# Side-chain replacements in a minibinder against an archaeal NusA-like protein

The target was the transcription elongation factor NusA-like protein from Archaea, possibly a single domain of it.

Target sequence: MEEIRMMNAVQQLTRVMPKDCIIEENLVSFLIPSKLMGKAIGKKAVNIKELENSLKKRVEFVAEYEKAEDVFANALEVNYLSSKKTDSKIVLNLNSISKAKVMKNNSRMKRVKELIKRNYGAELVIK

Starting binder sequence: MEKTDEELLEEAKDLVEAYAYATGRKDAQLLSDESLLRFYKAAKKEFGDDSDAIAKAYRKKIQ

In silico complex, binder last:
Amino acid sequence: MEEIRMMNAVQQLTRVMPKDCIIEENLVSFLIPSKLMGKAIGKKAVNIKELENSLKKRVEFVAEYEKAEDVFANALEVNYLSSKKTDSKIVLNLNSISKAKVMKNNSRMKRVKELIKRNYGAELVIK
Amino acid sequence: MEKTDEELLEEAKDLVEAYAYATGRKDAQLLSDESLLRFYKAAKKEFGDDSDAIAKAYRKKIQ
Repeated sequence: MEEIRMMNAVQQLTRVMPKDCIIEENLVSFLIPSKLMGKAIGKKAVNIKELENSLKKRVEFVAEYEKAEDVFANALEVNYLSSKKTDSKIVLNLNSISKAKVMKNNSRMKRVKELIKRNYGAELVIK
Repeated sequence: MEKTDEELLEEAKDLVEAYAYATGRKDAQLLSDESLLRFYKAAKKEFGDDSDAIAKAYRKKIQ
């Protein structure tokens, strides 16, 4: 499976095992335990740059936190006003500036929501 | 031998730039060298070698 091959490449190069990845035509996004982000990135981003050369794709790291809200907020560089959780949904309330920021990064927003769906079992919705 | 202020400042710059690169963000260093060094010394005291915690704290400071 291509996902397993991609995650093994990260492990071999950085000694960090990603939790998951999303593969696109020109980019691979990896979900990385937050405490291991520095090790995965490497000094001066040397590990991530070398990984990009090896995979022939741009590489994005998304930090894993205990709360899905924090994964989203950190990855999209926003703060949320509140969150409301149900069995299968997390509704984030963002101010207009934060909404605009998220919309500017629509592709990243979609990847992060998918990682959250896969790894937290929840559909994250922006209100 | 203790790290010099110059060595600590270089570490701080490397961390800020590496995290921006890894997450696709283009917001490089937004503090003066002096302010970044003061921030980094305090952050190292609080968080030790937890680079993600330091980077997260940096982002909150510059928001």

All structures and binding effects described here were predicted by computation, not measured.

## The first helix and adjoining contacts

With the starting binder as the template, glutamine in place of Tyr19 and serine in place of Asp52 were predicted to be damaging. The candidate could not be placed reliably on the target. Tyr19 had rested against target Met37, Gly38 and Ile41 and hydrogen-bonded to the Gly38 backbone, while Asp52 had touched target Ser34 and hydrogen-bonded to Tyr65. Losing either the ring or the carboxylate could have been responsible.

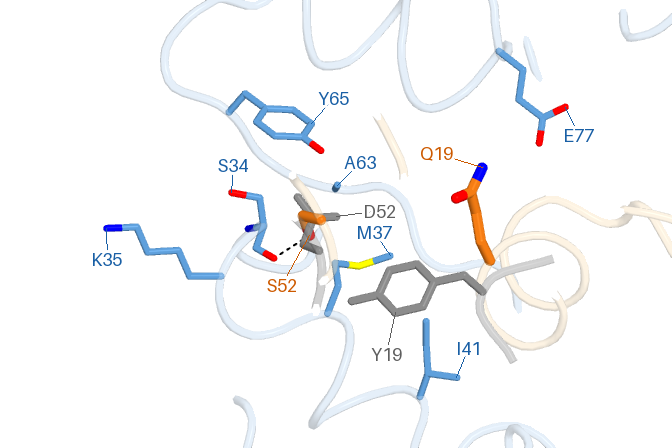
Serine in place of Asp52 and glutamine in place of Tyr19 near target Ser34, Met37, Ile41 and Tyr65, with old side chains gray, new ones orange and target residues blue. Dashes in these pictures mark polar contacts in a single prediction; the text follows the consensus of the predictions, so the two can differ.

A candidate with tryptophan in place of both Ala22 and Gly24, and tyrosine in place of Arg25, scored below the template. Its position was uncertain. Binder Ala22 and Gly24 had made backbone hydrogen bonds to target Phe61 and Arg108, respectively, and Arg25 had formed a salt bridge with target Glu77. Large rings may have obstructed this close backbone approach, and tyrosine could not supply the positive charge.

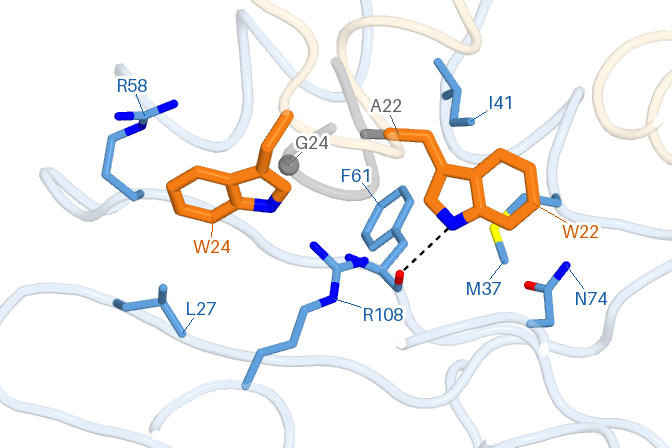
Tryptophan in place of Ala22 and Gly24, with target Ile41, Phe61 and Arg108.

Methionine in place of Asp14 was expected to hurt binding. No dependable model of the complex emerged. Asp14 had lain against target Lys44, and because this was the only replacement, the result suggested that a short, polar side chain suited that lysine-bearing loop better than a longer, nonpolar one.

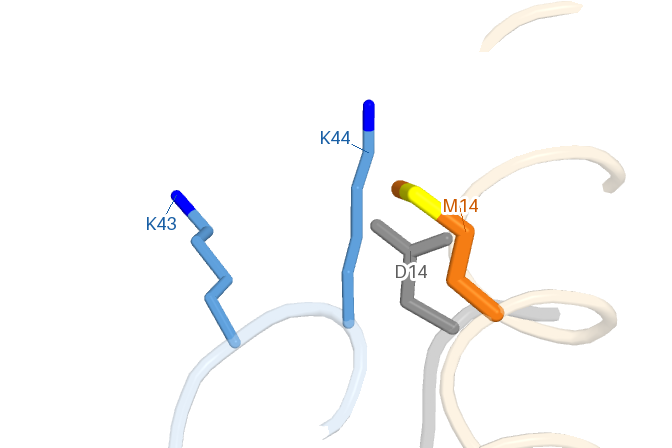
Methionine in place of Asp14, beside target Lys43 and Lys44.

## The third helix and the surface around target Ile41

Asparagine in place of Arg59 was predicted to be tolerated, ranking about level with the template, which was retained. Arginine had formed a salt bridge with target Glu77, whereas the shorter, neutral asparagine only grazed Asn74 and Glu77. Binder Tyr19 also lost contact with target Gly38, and binder Gly24 lost its bond to Arg108. The salt bridge therefore appeared dispensable.

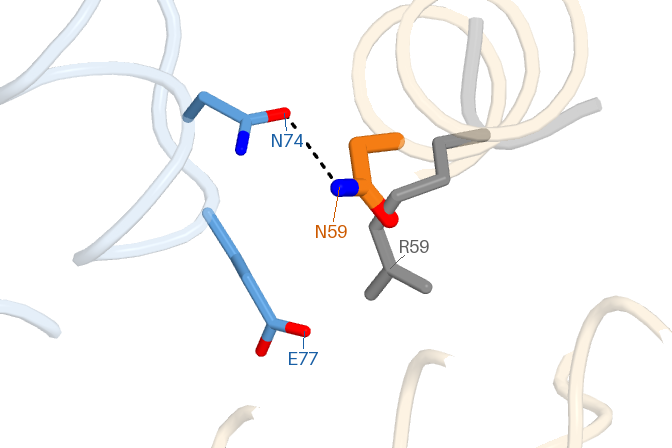
Asparagine in place of Arg59, with target Asn74 and Glu77.

Histidine in place of Tyr19, together with leucine in place of Ala22, ranked lower. The binding arrangement was left unresolved. Both original residues had contacted target Ile41. Histidine offered that nonpolar surface a smaller, more polar ring, and leucine may have crowded the backbone pairing with target Phe61, but the two effects could not be separated.

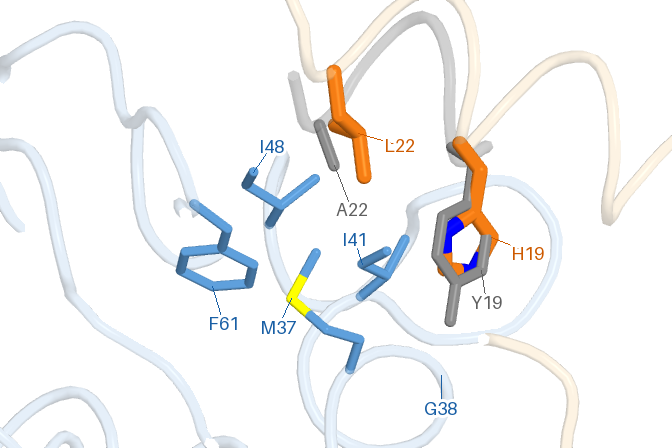
Leucine in place of Ala22 and histidine in place of Tyr19, laid onto the earlier design's pose near target Met37, Ile41 and Phe61.

Glutamate in place of Ala18 and proline in place of Ser51 were predicted to destabilize the complex. This candidate had no well-defined placement. Ala18 had fitted against target Lys44 and Ala45, where glutamate may have been too large despite the nearby positive charge. Ser51 had only brushed target Gly38, although proline might have altered the binder's third helix.

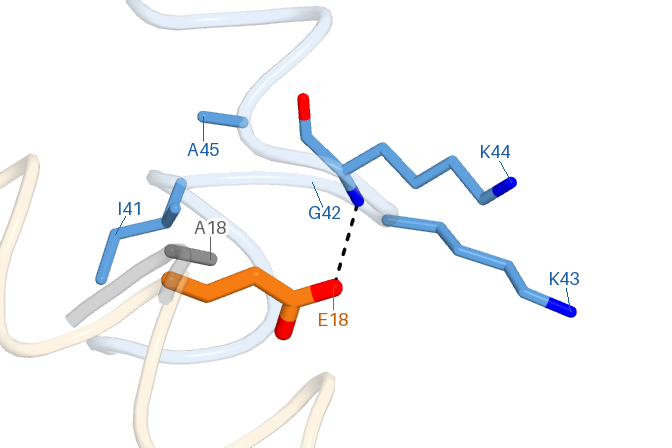
Glutamate in place of Ala18, beside target Ile41, Lys44 and Ala45.

The combination of glycine in place of Ala18, phenylalanine in place of Tyr19 and glutamine in place of Lys56 scored above the template. Phenylalanine kept the contacts with target Met37, Gly38 and Ile41 without the hydroxyl's hydrogen bond. Glycine made only faint contact with Ile41 and Ala45, and glutamine settled against target Asn74, where lysine had merely skimmed Tyr65.

Binder Asp14 gained contact with target Lys43 and a hydrogen bond to the Lys44 backbone, while the bonds from binder Gly24 to Arg108 and Gln63 to Asn79 disappeared. Removing the methyl group at position 18 may have let the helix sit more comfortably, though no single replacement could be credited. All three entered the new template.

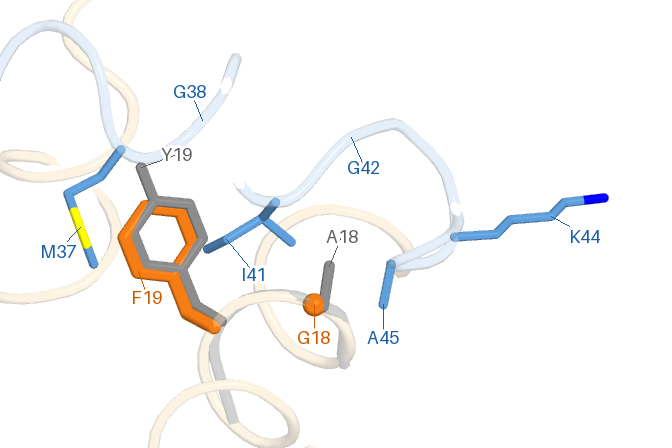
Phenylalanine in place of Tyr19 and glycine in place of Ala18, with target Met37, Gly38, Ile41 and Ala45.

## Charged contacts and their neighbours

Glutamate in place of both Asp14 and Asp50, with alanine in place of Gly18, ranked lower than this template. Glu14 formed a salt bridge with target Lys44 but lacked aspartate's bond to that residue's backbone, and Ala18 met target Ala45. Glu50 did not keep the salt bridge to target Lys35. Binder Gln56 and Arg59 also lost close contact with Asn74 and Glu77, respectively. Preserving charge was apparently not enough when side-chain lengths changed.

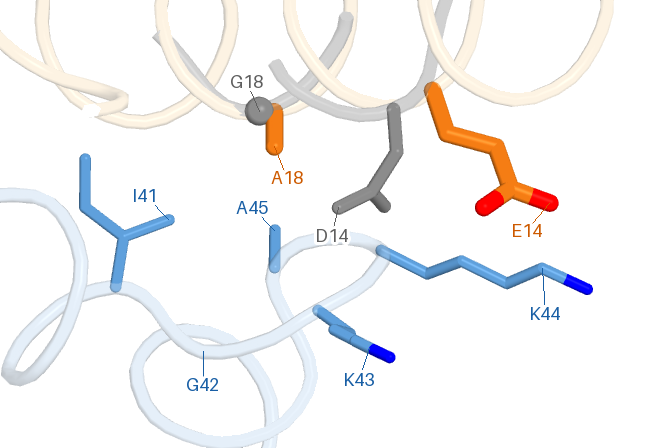
Glutamate in place of Asp14 and alanine in place of Gly18, near target Lys43, Lys44 and Ala45.

Tyrosine in place of Asp14 and phenylalanine in place of Tyr21 were predicted to be severely damaging. The complex could not be modelled with confidence. The first replacement removed the carboxylate beside target Lys43 and Lys44. The second kept a ring of the kind that had covered target Ala45, Ile48, Lys49 and Glu52, but removed the hydroxyl suited to bonding with Glu52. Either loss could have contributed.

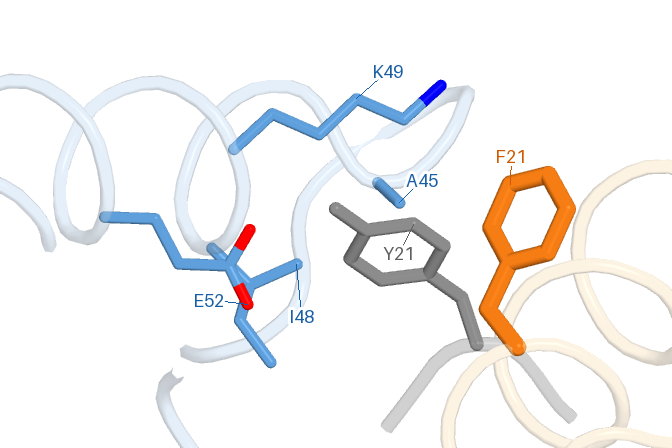
Phenylalanine in place of Tyr21, laid onto the earlier design's pose with target Ala45, Ile48, Lys49 and Glu52.

Histidine in place of Asp52 scored far below the template. Its placement on the target was unreliable. Aspartate had nestled among target Ser34, Met37 and Tyr65, hydrogen-bonding to the tyrosine. This single replacement, consistent with the earlier serine candidate, suggested that the site depended on the reach and hydrogen-bond geometry of a compact carboxylate.

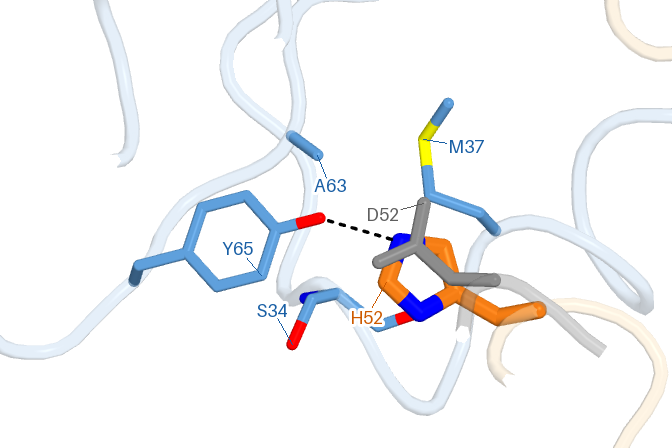
Histidine in place of Asp52, among target Ser34, Met37, Ala63 and Tyr65.

Alanine in place of Thr23 and aspartate in place of Ser35 were predicted to be advantageous. Threonine had made only marginal contact with target Glu77 and Arg108, whereas the alanine backbone hydrogen-bonded to Arg108, perhaps helped by the smaller side chain. Neither residue at binder position 35 contacted the target consistently. Binder Glu17 now met target Lys44, and Asp14 exchanged its earlier bond to that lysine for a salt bridge and a backbone-to-backbone bond. Both replacements were carried into the template, their separate contributions unknown.

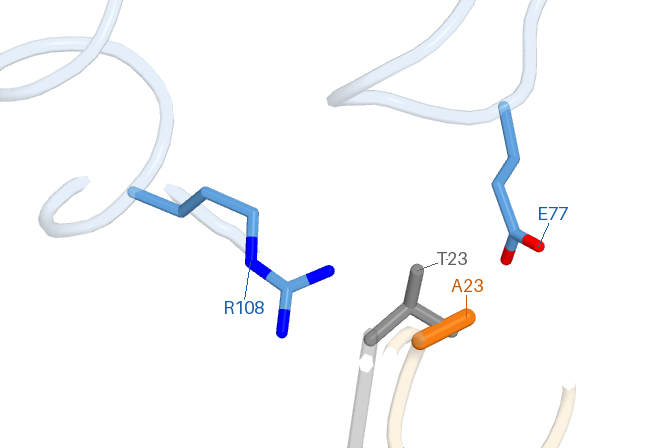
Alanine in place of Thr23, with target Glu77 and Arg108.

A candidate carrying glutamine in place of Glu10, aspartate in place of Phe19 and leucine in place of Arg59 ranked much lower. No trustworthy arrangement was obtained. Glu10 had formed a salt bridge with target Lys44, and Arg59 had lain against target Glu77. Since position 59 had tolerated asparagine, a likelier cause was the charge introduced against target Met37 and Ile41 at position 19, although this was not isolated.

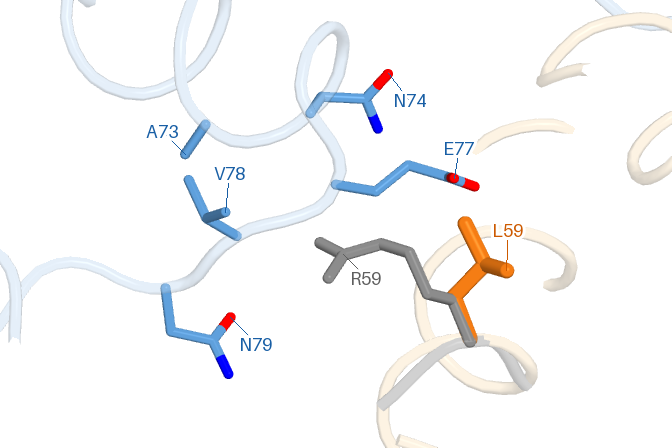
Leucine in place of Arg59, laid onto the earlier design's pose near target Asn74, Glu77 and Asn79.

## The target helix around Ile48 and the binder's periphery

Threonine in place of Tyr21 and tyrosine in place of Gln56 were expected to hurt binding greatly. Threonine still touched target Ala45 and Ile48 but lost Lys49 and the hydrogen bond to Glu52. Tyr56 met target Asn74, as glutamine had. Binder Ala22 gained contact and a backbone bond with target Phe61, but binder Asp14 and Glu17 each lost an interaction with Lys44, and Asp52 lost Met37. The reduced coverage at position 21 seemed the more probable cause.

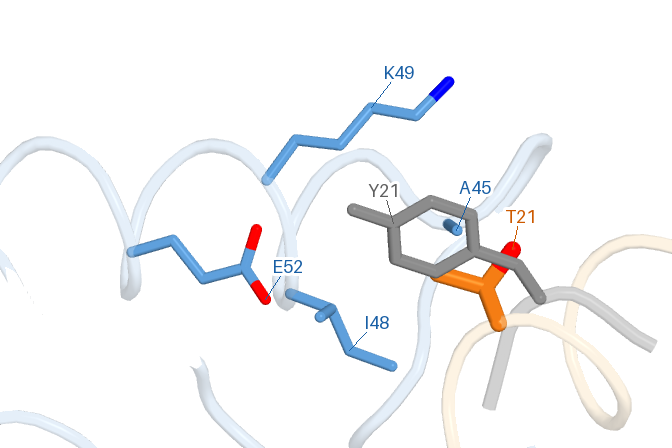
Threonine in place of Tyr21, facing target Ala45, Ile48, Lys49 and Glu52.

Leucine in place of Glu46 was predicted to stabilize the complex, and it joined the template. Neither side chain, on the binder's second helix, made lasting contact with the target. Binder Ala22 gained contact and backbone pairing with target Phe61. Asp14 returned to its earlier bond with the target Lys44 backbone, giving up the salt bridge and backbone-to-backbone bond, and binder Glu17 lost contact with Lys44. Direct contacts did not explain the gain, which may have arisen within the binder's own fold.

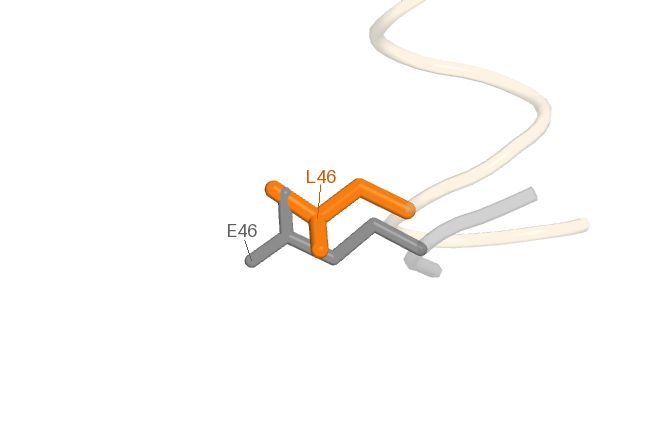
Leucine in place of Glu46, with no target residue close enough to be drawn.

Serine in place of Gly18, tyrosine in place of Phe19 and leucine in place of Asp27 together scored well below the template. The candidate's position remained indeterminate. Binder Asp27 had made no consistent target contact, and tyrosine at position 19 had been accommodated in the starting design. Serine may have been awkward beside target Ile41 and Ala45, but an effect of either other replacement remained possible.

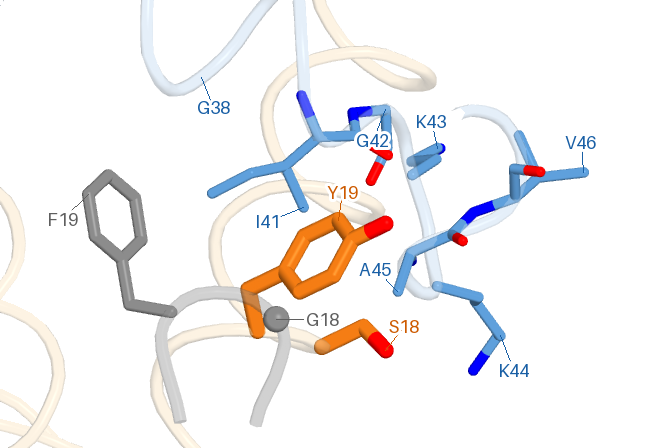
Tyrosine in place of Phe19 and serine in place of Gly18, laid onto the earlier design's pose near target Gly38, Ile41 and Ala45.

Asparagine in place of Tyr21 was predicted to destabilize the complex substantially. Of tyrosine's partners, it kept only target Ala45, losing Ile48, Lys49 and the hydrogen bond to Glu52. A new salt bridge between binder Glu17 and target Lys49 did not compensate. This lone replacement, in line with the threonine and phenylalanine candidates, suggested that the site favored a long ring ending in a hydroxyl.

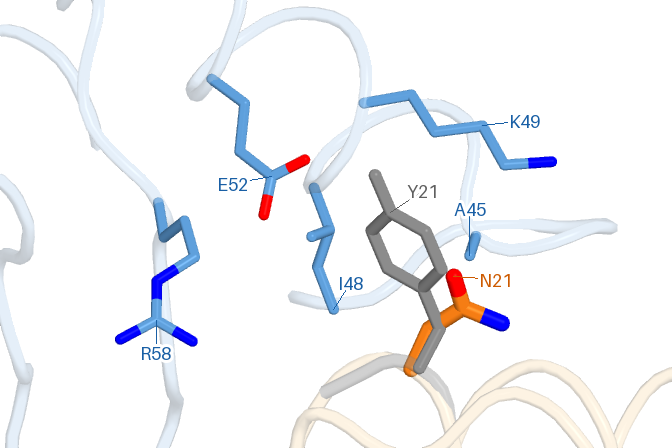
Asparagine in place of Tyr21, with target Ala45, Ile48, Lys49 and Glu52.

## The interface as a whole

The best design was the template carrying Gly18, Phe19, Ala23, Asp35, Leu46 and Gln56. It ranked far higher than the starting binder, and its interface was predicted with confidence.

Final binder sequence: MEKTDEELLEEAKDLVEGFAYAAGRKDAQLLSDEDLLRFYKAAKKLFGDDSDAIAQAYRKKIQ

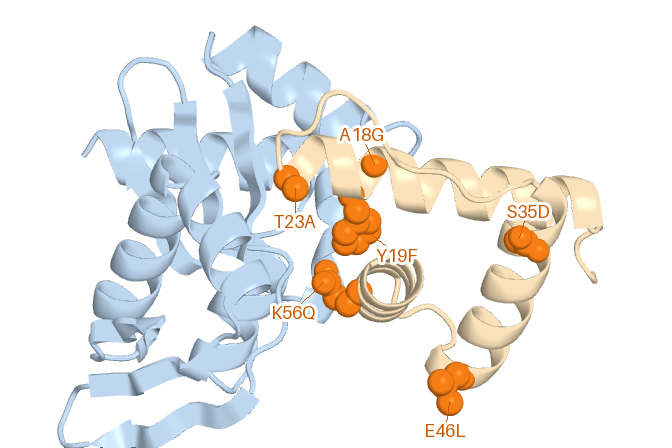
The final complex, with the target pale blue, the binder pale orange and side chains that differ from the start as orange spheres.

The predictions favored two aromatic residues on the binder's first helix: phenylalanine at position 19 over target Met37, Gly38 and Ile41, and tyrosine at position 21 along target Ala45, Ile48 and Lys49, bonded to Glu52. They also favored aspartate at binder position 14, beside target Lys43 and Lys44, and at position 52, bonded to target Tyr65. Single replacements supported Asp14, Tyr21 and Asp52 most directly.

Small residues appeared to suit binder positions 18, 22 and 23, with the Ala22 backbone pairing with target Phe61, although these positions were only changed in combination. Polar contacts completed the modelled interface: binder Arg25, Gln56, Arg59 and Gln63 around target Asn74 and Glu77, and binder Ser51 with the Gly38 backbone. Of these, position 59 tolerated losing its charge. Away from the target, leucine was preferred to glutamate at binder position 46.

The predictions disfavored short side chains at binder position 21 and bulkier substitutes for Asp14 or Asp52. Less directly, they argued against polar substitutes for the ring at position 19 and added bulk at positions 18, 22 and 24.